Replacements in an antibody Fv modelled against a bacterial protein-tyrosine-phosphatase

The target is a bacterial protein-tyrosine-phosphatase: MAGTSDRPRHFLFVCGRNRWRSPTAEAIFAGRGGLLTMSAGLSPDAEVPIDADLVSWADRIFVMERSQLRKLKRQFGALLAERRVVSLDIPDRYRFMEPALVDQLERKMRPFLR

The starting antibody Fv, numbered sequentially along each chain, is: VH: EVQLVQSGAEVKKPGESLKISCKGSGYTFTADSIGWVRQMPGKGLEWMGMILPPSGKSYYSEKFKVQVTISADKSISTAYLQWSSLKASDTAMYYCARQDKFLGHALKYWGQGTLVTVSS VL: DIVMTQTPLSLSVTPGQPASISCRSSQSLLDSQGVTYLHWYLQKPGQSPQLLIYEVSNRLSGVPDRFSGSGSGTDFTLKISRVEAEDVGVYYCMQNIKRPRTFGQGTKVEIK

Folding the sequences together gives this model.
């Protein structure tokens, strides 16, 4: 539940190359309960490379692995002081919209959805 | 279903500016990147760069980085490729293309091409 | 940039005979989760390129089974088991594991 925001919640999903896990999360949660979703990747070869504008846009940031959480904090630490970054702990072995990936995302995101 | 429709052929002189367009339909325009591919007469395909419509950021192959500008107008689902000063060597066919995430992000959807002829 | 090298650059085939096109990349196209980012396109005369095969060996819907792709790492092959008149055009391999995306030079397939 967003504490002081009176606008749609902005969720940013992050994985390594922004090809499978984070685009799936972006797609399946788009528009739910007034959410606006985007996805990005930490690799310079990512489909959408994460940058300061995306970090500033987000109310919540969801990474797929704890190593990605650490990398994100190292790159954007000052911008993340007031933000909640959550690791979903979803391994890098799923394709875009794969049913098992969708099921994991639904379960792990439930506490953050309305 | 998904369509990419490009603006018509152009005949220009060296030094003139040009902006060609690629209008998308049948999908959410901001859901994926739009890329541009050059094909010089009798030559192969060259990836030029792409735009990410949600952020408005453009990414270029080094060869094209200072040669062209890639942009988009989300409100009309249109991507653009633009030259400030055309050269004869810019004579080519230009395609826009869009990937499909289910297909390994391969370029599934292609515009019909825009022929640009630059001659003195 | 990853260099994609196709051989041969031109191929003249008697109808009904097989054709084979090689594509070699300057770096591995295999990512850490086992996905290989190599795709094949056909550009028929006067047309836009069209996707035939994605991720080495997966035929796009509607692509005839006489087309097959194989390979791994840096060496890939597209085979046409029995070339037909509609298969004429230029075949390109393409990688999208690293920026920028790059194409091979193309292999022109003609009927003789």
């Amino acid at each position: 539940m967003a504490g002081t925001s009176d606008r749609p919640r902005h969720f940013l999903f992050v994985c390594g190359r922004n090809r499978w896990r984070s685009p799936t999360a972006e797609a399946i949660f788009a528009g739910r309960g007034g959410l606006l979703t985007m996805s990005a990747g930490l690799s310079p070869d990512a489909e959408v490379p994460i940058d300061a504008d995306l970090v500033s846009w987000a109310d919540r940031i969801f990474v797929m692995e704890r190593s990605q959480l650490r990398k994100l904090k190292r790159q954007f630490g000052a911008l993340l002081a007031e933000r909640r970054v959550v690791s979903l702990d979803i391994p890098d072995r799923y394709r875009f919209m794969e049913p098992a990936l969708v099921d994991q995302l639904e379960r792990k995101m439930r506490p953050f959805l309305r | 279903e998904v369509q990419l429709v490009q603006s018509g052929a152009e005949v220009k002189k060296p030094g003139e500016s040009l902006k060609i367009s690629c209008k998308g339909s049948g999908y959410t325009f901001t859901a994926d990147s739009i890329g541009w591919v050059r094909q010089m007469p009798g030559k192969g395909l060259e990836w030029m760069g792409m735009i990410l419509p949600p952020s408005g950021k453009s990414y270029y192959s080094e060869k094209f980085k200072v040669q062209v500008t890639i942009s988009a107008d989300k409100s009309i689902s249109t991507a653009y490729l633009q030259w400030s000063s055309l050269k004869a060597s810019d004579t080519a066919m230009y395609y826009c293309a869009r990937q499909d995430k289910f297909l390994g992000h391969a370029l599934k959807y292609w515009g019909q091409g825009t022929l640009v002829t630059v001659s003195s | 940039d990853i260099v994609m090298t196709q051989t041969p650059l031109s191929l003249s085939v008697t109808p009904g005979q097989p054709a084979s096109i090689s594509c070699r990349s300057s770096q591995s196209l295999l990512d850490s989760q086992g996905v290989t980012y190599l795709h094949w396109y056909l550009q028929k005369p006067g047309q836009s390129p069209q996707l035939l095969i994605y991720e080495v060996s997966n035929r796009l819907s509607g692509v005839p089974d006489r087309f097959s792709g194989s390979g791994s790492g840096t060496d890939f092959t597209l085979k046409i088991s029995r070339v037909e008149a509609e298969d004429v055009g230029v075949y390109y391999c393409m990688q999208n594991i690293k920026r920028p995306r790059t194409f091979g030079q193309g292999t022109k397939v003609e009927i003789k």

The structures and binding effects described here, however plausible, are computed rather than measured.

The first design changes L:arginine 101 to leucine (L: and H: mark the light and heavy chains, and target residues carry no prefix). The arginine forms a salt bridge with Glu47. After the replacement, predicted affinity is about the same. Leucine makes no lasting contact with the target, which suggests that the bridge contributes little overall. The starting Fv remains the parent, the best design so far and the basis for the next.

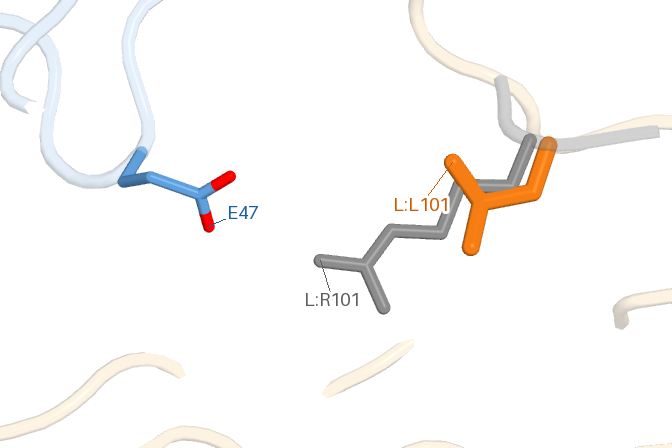
L:arginine 101 to leucine beside Glu47, with the old side chain gray, the new one orange and the target blue. The close-ups each come from a single predicted structure, whose polar contacts are dashed; the text goes by what most predictions agree on, which may be fewer bonds.

The second design changes H:proline 54, which rests against Met38 from CDR-H2, to isoleucine. The modelled interaction benefits, and this becomes the parent. Isoleucine touches the same methionine, so the contacts alone do not explain the gain. A branched side chain may fit this strand better, or removing proline may relax the loop.

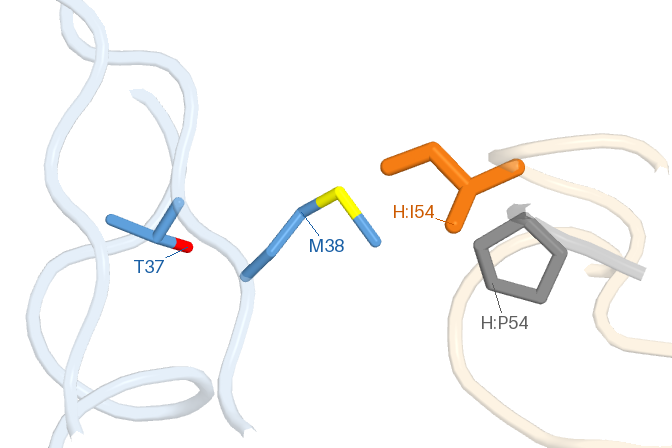
H:proline 54 to isoleucine, with Thr37 and Met38.

The third design changes H:lysine 101 to phenylalanine. This CDR-H3 lysine lies against Pro23 and Phe96. The result for predicted binding is a large loss relative to the parent, so lysine stays. The variant cannot be placed reliably on the target, leaving no contacts to interpret. Possibly a rigid ring does not fit where a slender, flexible chain does.

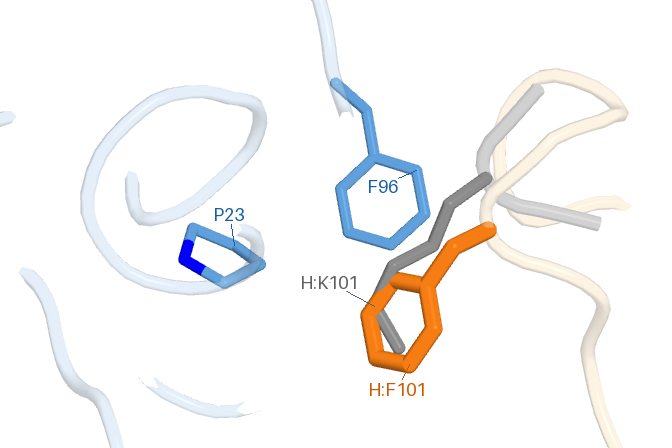
H:lysine 101 to phenylalanine, with Pro23 and Phe96.

The fourth design changes H:histidine 105, also in CDR-H3, to aspartate. The histidine hydrogen-bonds to the backbone of Arg19 and nestles against Arg19 and Trp20. The replacement is predicted to make the Fv bind worse and is dropped. Aspartate forms a salt bridge with Arg19 but sits near the negative Glu47, and L:Tyr37 loses its packing against Trp20. Repulsion and the lost histidine contacts probably outweigh the new bridge.

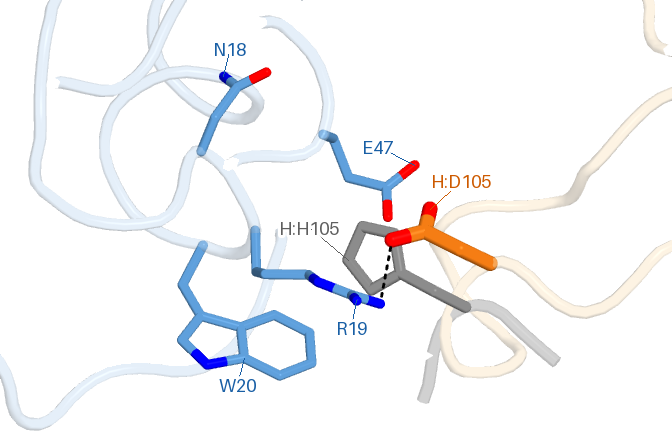
H:histidine 105 to aspartate, with Asn18, Arg19, Trp20 and Glu47.

The fifth design changes L:arginine 99 to asparagine in CDR-L3, where the arginine lies along Asp45 and Pro49. This seems to hurt modelled binding, and the parent stands. Asparagine only grazes Asp45 and Ala46. A short, neutral side chain may lack the reach or the charge to engage this acidic loop.

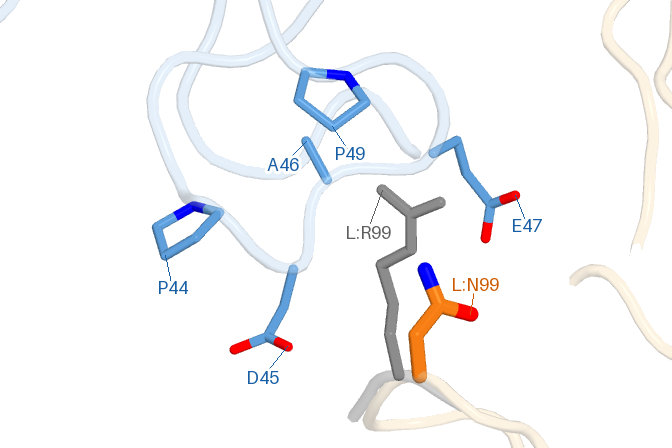
L:arginine 99 to asparagine, with Asp45, Ala46 and Pro49.

The sixth design changes the same L:arginine 99, still against Asp45 and Pro49, to lysine. Predicted affinity afterward is about the same, and arginine is retained. Lysine hydrogen-bonds to the backbone of Ala46 and Glu47, while the backbone of L:Ile97 gains a hydrogen bond to Arg19. Together, the two replacements suggest that a long, positive side chain matters more here than any particular contact.

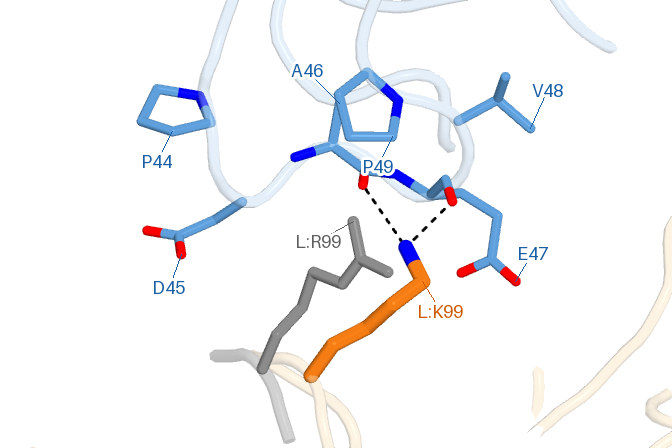
L:arginine 99 to lysine, with the loop from Pro44 to Pro49.

The seventh design changes H:tyrosine 59, a CDR-H2 residue resting on Pro49, to isoleucine. The computed interaction improves, and the replacement joins H:Ile54 in the parent. Isoleucine packs against Val48 instead. Elsewhere, H:Leu52 meets Met38, H:Lys57 meets Leu54, and the L:Ile97 backbone hydrogen-bonds to Arg19. A wholly nonpolar side chain may help the loop settle onto this hydrophobic patch.

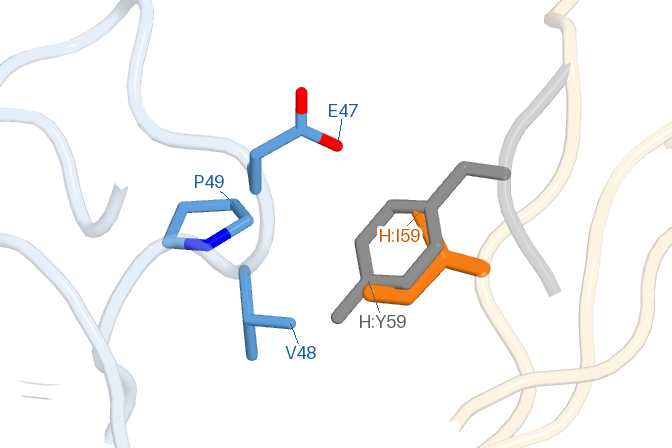
H:tyrosine 59 to isoleucine, with Glu47, Val48 and Pro49.

The eighth design changes L:glutamate 55 to leucine. This CDR-L2 glutamate forms a salt bridge with Arg95. Predicted binding shows a loss relative to the parent, so glutamate stays. Leucine scarcely reaches Arg95, and although L:Tyr37 gains a hydrogen bond to Trp20, H:Ile54 parts from Leu36 and H:Lys57 from Leu54. The likely cause is the missing charge pair, which appears more valuable than the one removed in the first design.

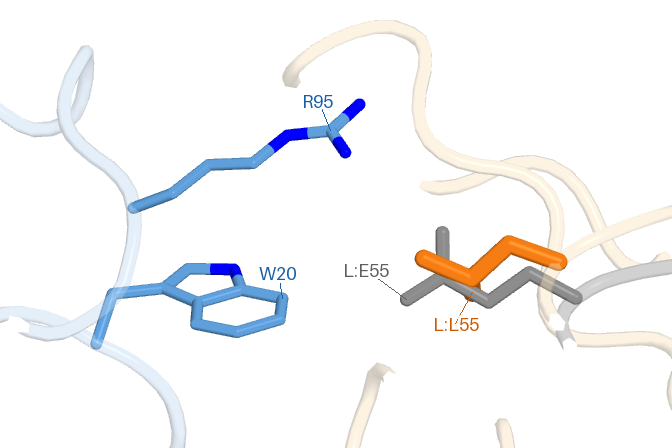
L:glutamate 55 to leucine, with Trp20 and Arg95.

The ninth design changes H:histidine 105 to aspartate in the current parent, where the histidine bonds to the Arg19 backbone and touches Arg19, Trp20 and Glu47. The replacement is predicted to make the Fv bind far worse, and histidine is kept. No dependable bound arrangement emerges. Repulsion from Glu47 and loss of the ring's contacts are plausible causes, by analogy with the fourth design.

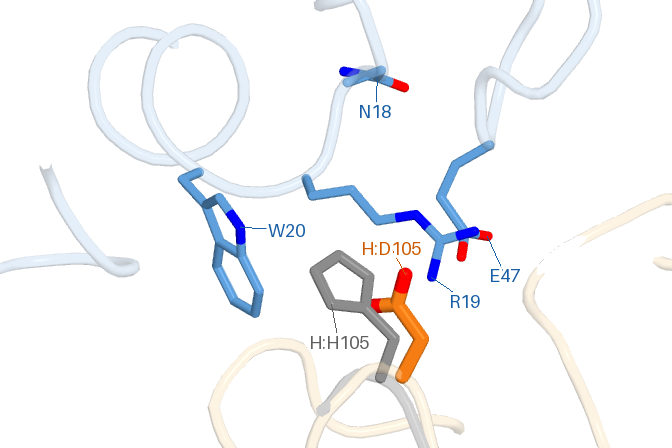
H:histidine 105 to aspartate, laid onto the parent's pose, with Asn18, Arg19, Trp20 and Glu47.

The tenth design changes H:leucine 52, which touches Met38 and Val48 from CDR-H2, to asparagine. This seems to help predicted binding, and the design becomes the parent. Asparagine keeps only the Val48 contact while its neighbors shift. H:Met50 now meets Glu47, H:Lys57 reaches Val48, H:Ile59 moves from Val48 to Pro49, and H:Ile54 loses its packing against Leu36 and Met38. The gain may come from a reseating of the loop, since the amide shows no hydrogen bond to the target.

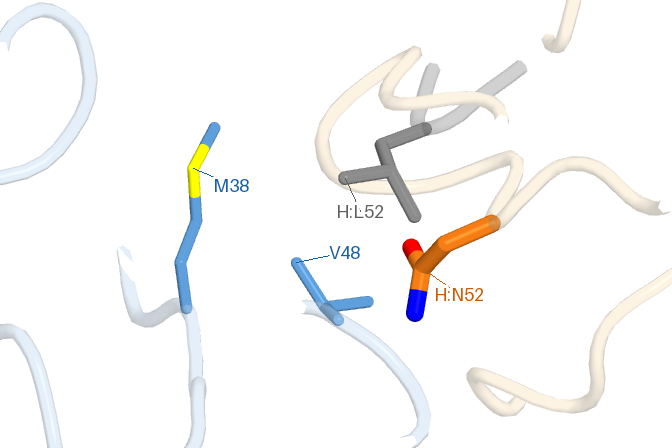
H:leucine 52 to asparagine, with Met38 and Val48.

The eleventh design changes H:isoleucine 59, now against Pro49, to phenylalanine. After the replacement, computed affinity is about the same, so isoleucine stays. The ring spans Val48 and Pro49, H:Ile54 regains Met38, and L:Arg99 bonds to the Ala46 backbone, but H:Met50 leaves Glu47. A ring evidently fits in this parent, so tyrosine's drawback may have been its hydroxyl rather than its size.

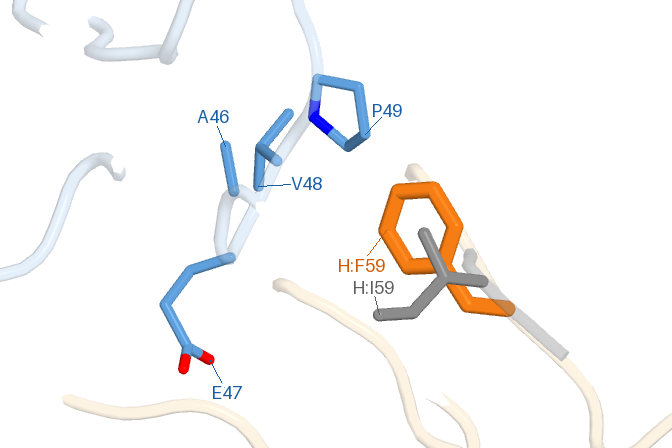
H:isoleucine 59 to phenylalanine, with Ala46, Glu47, Val48 and Pro49.

The twelfth design changes H:methionine 50, which lies against Glu47 from CDR-H2, to histidine. The modelled interaction is essentially unaffected, and methionine is retained. Histidine keeps the packing and adds a hydrogen bond to the Glu47 backbone, while H:Ile59 picks up Val48. The new bond may merely repay the cost of drawing a polar ring out of water.

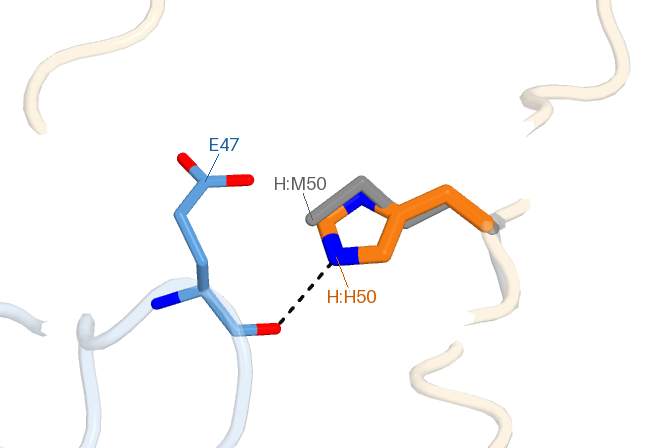
H:methionine 50 to histidine, with Glu47.

The thirteenth design changes L:aspartate 31 to proline in CDR-L1, where the aspartate only brushes Arg17 and Trp20. The result for predicted binding is a loss, and the parent stands. Proline has no persistent target contact. L:Gln33 gains packing against Trp20, but L:Val35 leaves Arg95, H:Ser55 leaves Met38, and H:His105 loses its bond to the Arg19 backbone. Proline may distort the loop and shift the whole Fv, and losing a negative charge near Arg17 may also count.

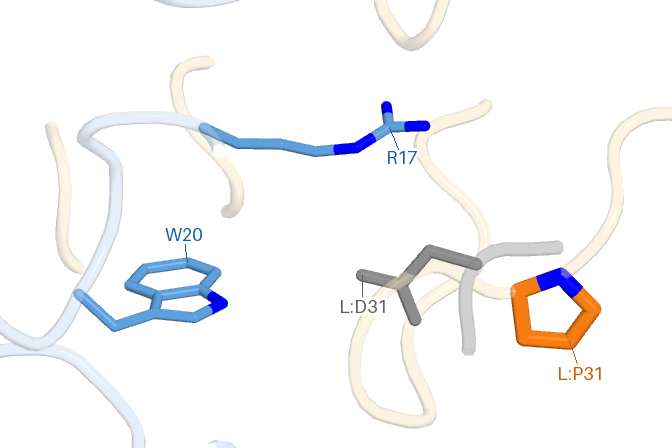
L:aspartate 31 to proline, with Arg17 and Trp20.

The fourteenth design changes H:isoleucine 54, now in glancing contact with Glu26, Thr37 and Met38, to valine. The Fv is predicted to bind much as before, and isoleucine stays. Valine sits against Met38. Either branched side chain seems adequate, consistent with the earlier gain arising from branching or from the removal of proline.

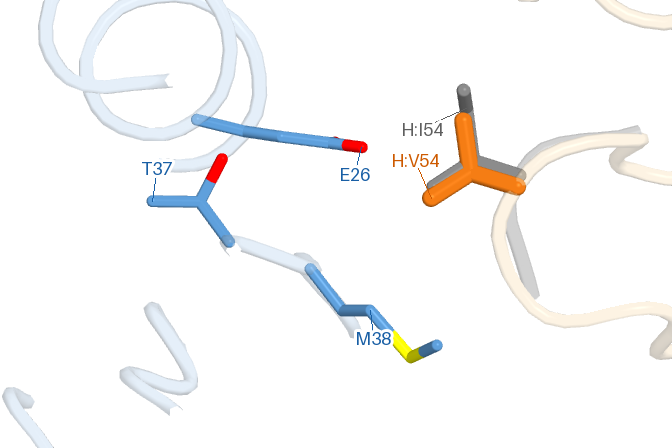
H:isoleucine 54 to valine, with Glu26, Thr37 and Met38.

The best design overall is the tenth, which carries H:Asn52, H:Ile54 and H:Ile59, all in CDR-H2. Its interface is modelled with confidence, and it is predicted to bind far better than the starting Fv.

Its sequence is: VH: EVQLVQSGAEVKKPGESLKISCKGSGYTFTADSIGWVRQMPGKGLEWMGMINPISGKSIYSEKFKVQVTISADKSISTAYLQWSSLKASDTAMYYCARQDKFLGHALKYWGQGTLVTVSS VL: DIVMTQTPLSLSVTPGQPASISCRSSQSLLDSQGVTYLHWYLQKPGQSPQLLIYEVSNRLSGVPDRFSGSGSGTDFTLKISRVEAEDVGVYYCMQNIKRPRTFGQGTKVEIK

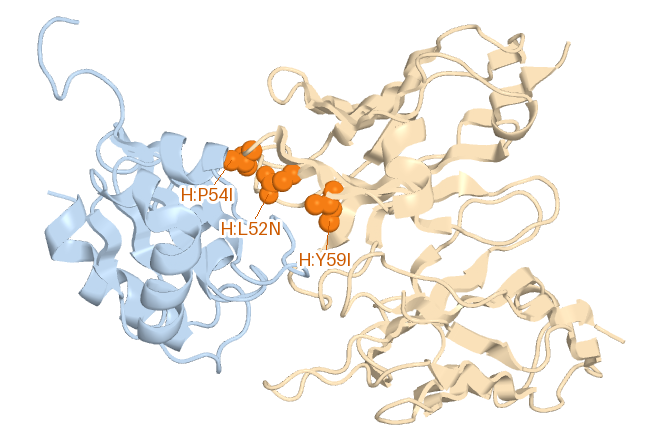
The whole final complex, with the target pale blue, the Fv pale orange and the side chains that differ from the start as orange spheres.

Against this target, the predictions favor keeping H:His105 beside Arg19 and Trp20, flexible H:Lys101 against Pro23 and Phe96, and acidic L:Glu55 opposite Arg95. They also favor arginine or lysine at L:99, beside the acidic loop around Asp45. In CDR-H2 they prefer asparagine to leucine at H:52, isoleucine or valine at H:54, and isoleucine or phenylalanine at H:59, near Val48 and Pro49. Positions H:50 and L:101 each tolerate the one alternative tried.

The final model also places H:Phe102 against Phe96 and Met97, and pairs H:Lys57 with Asp51 and Asp53 and L:Lys98 with Asp45, though no replacement tests these positions. The predictions argue against aspartate at H:105, phenylalanine at H:101, leucine at L:55, asparagine at L:99 and proline at L:31.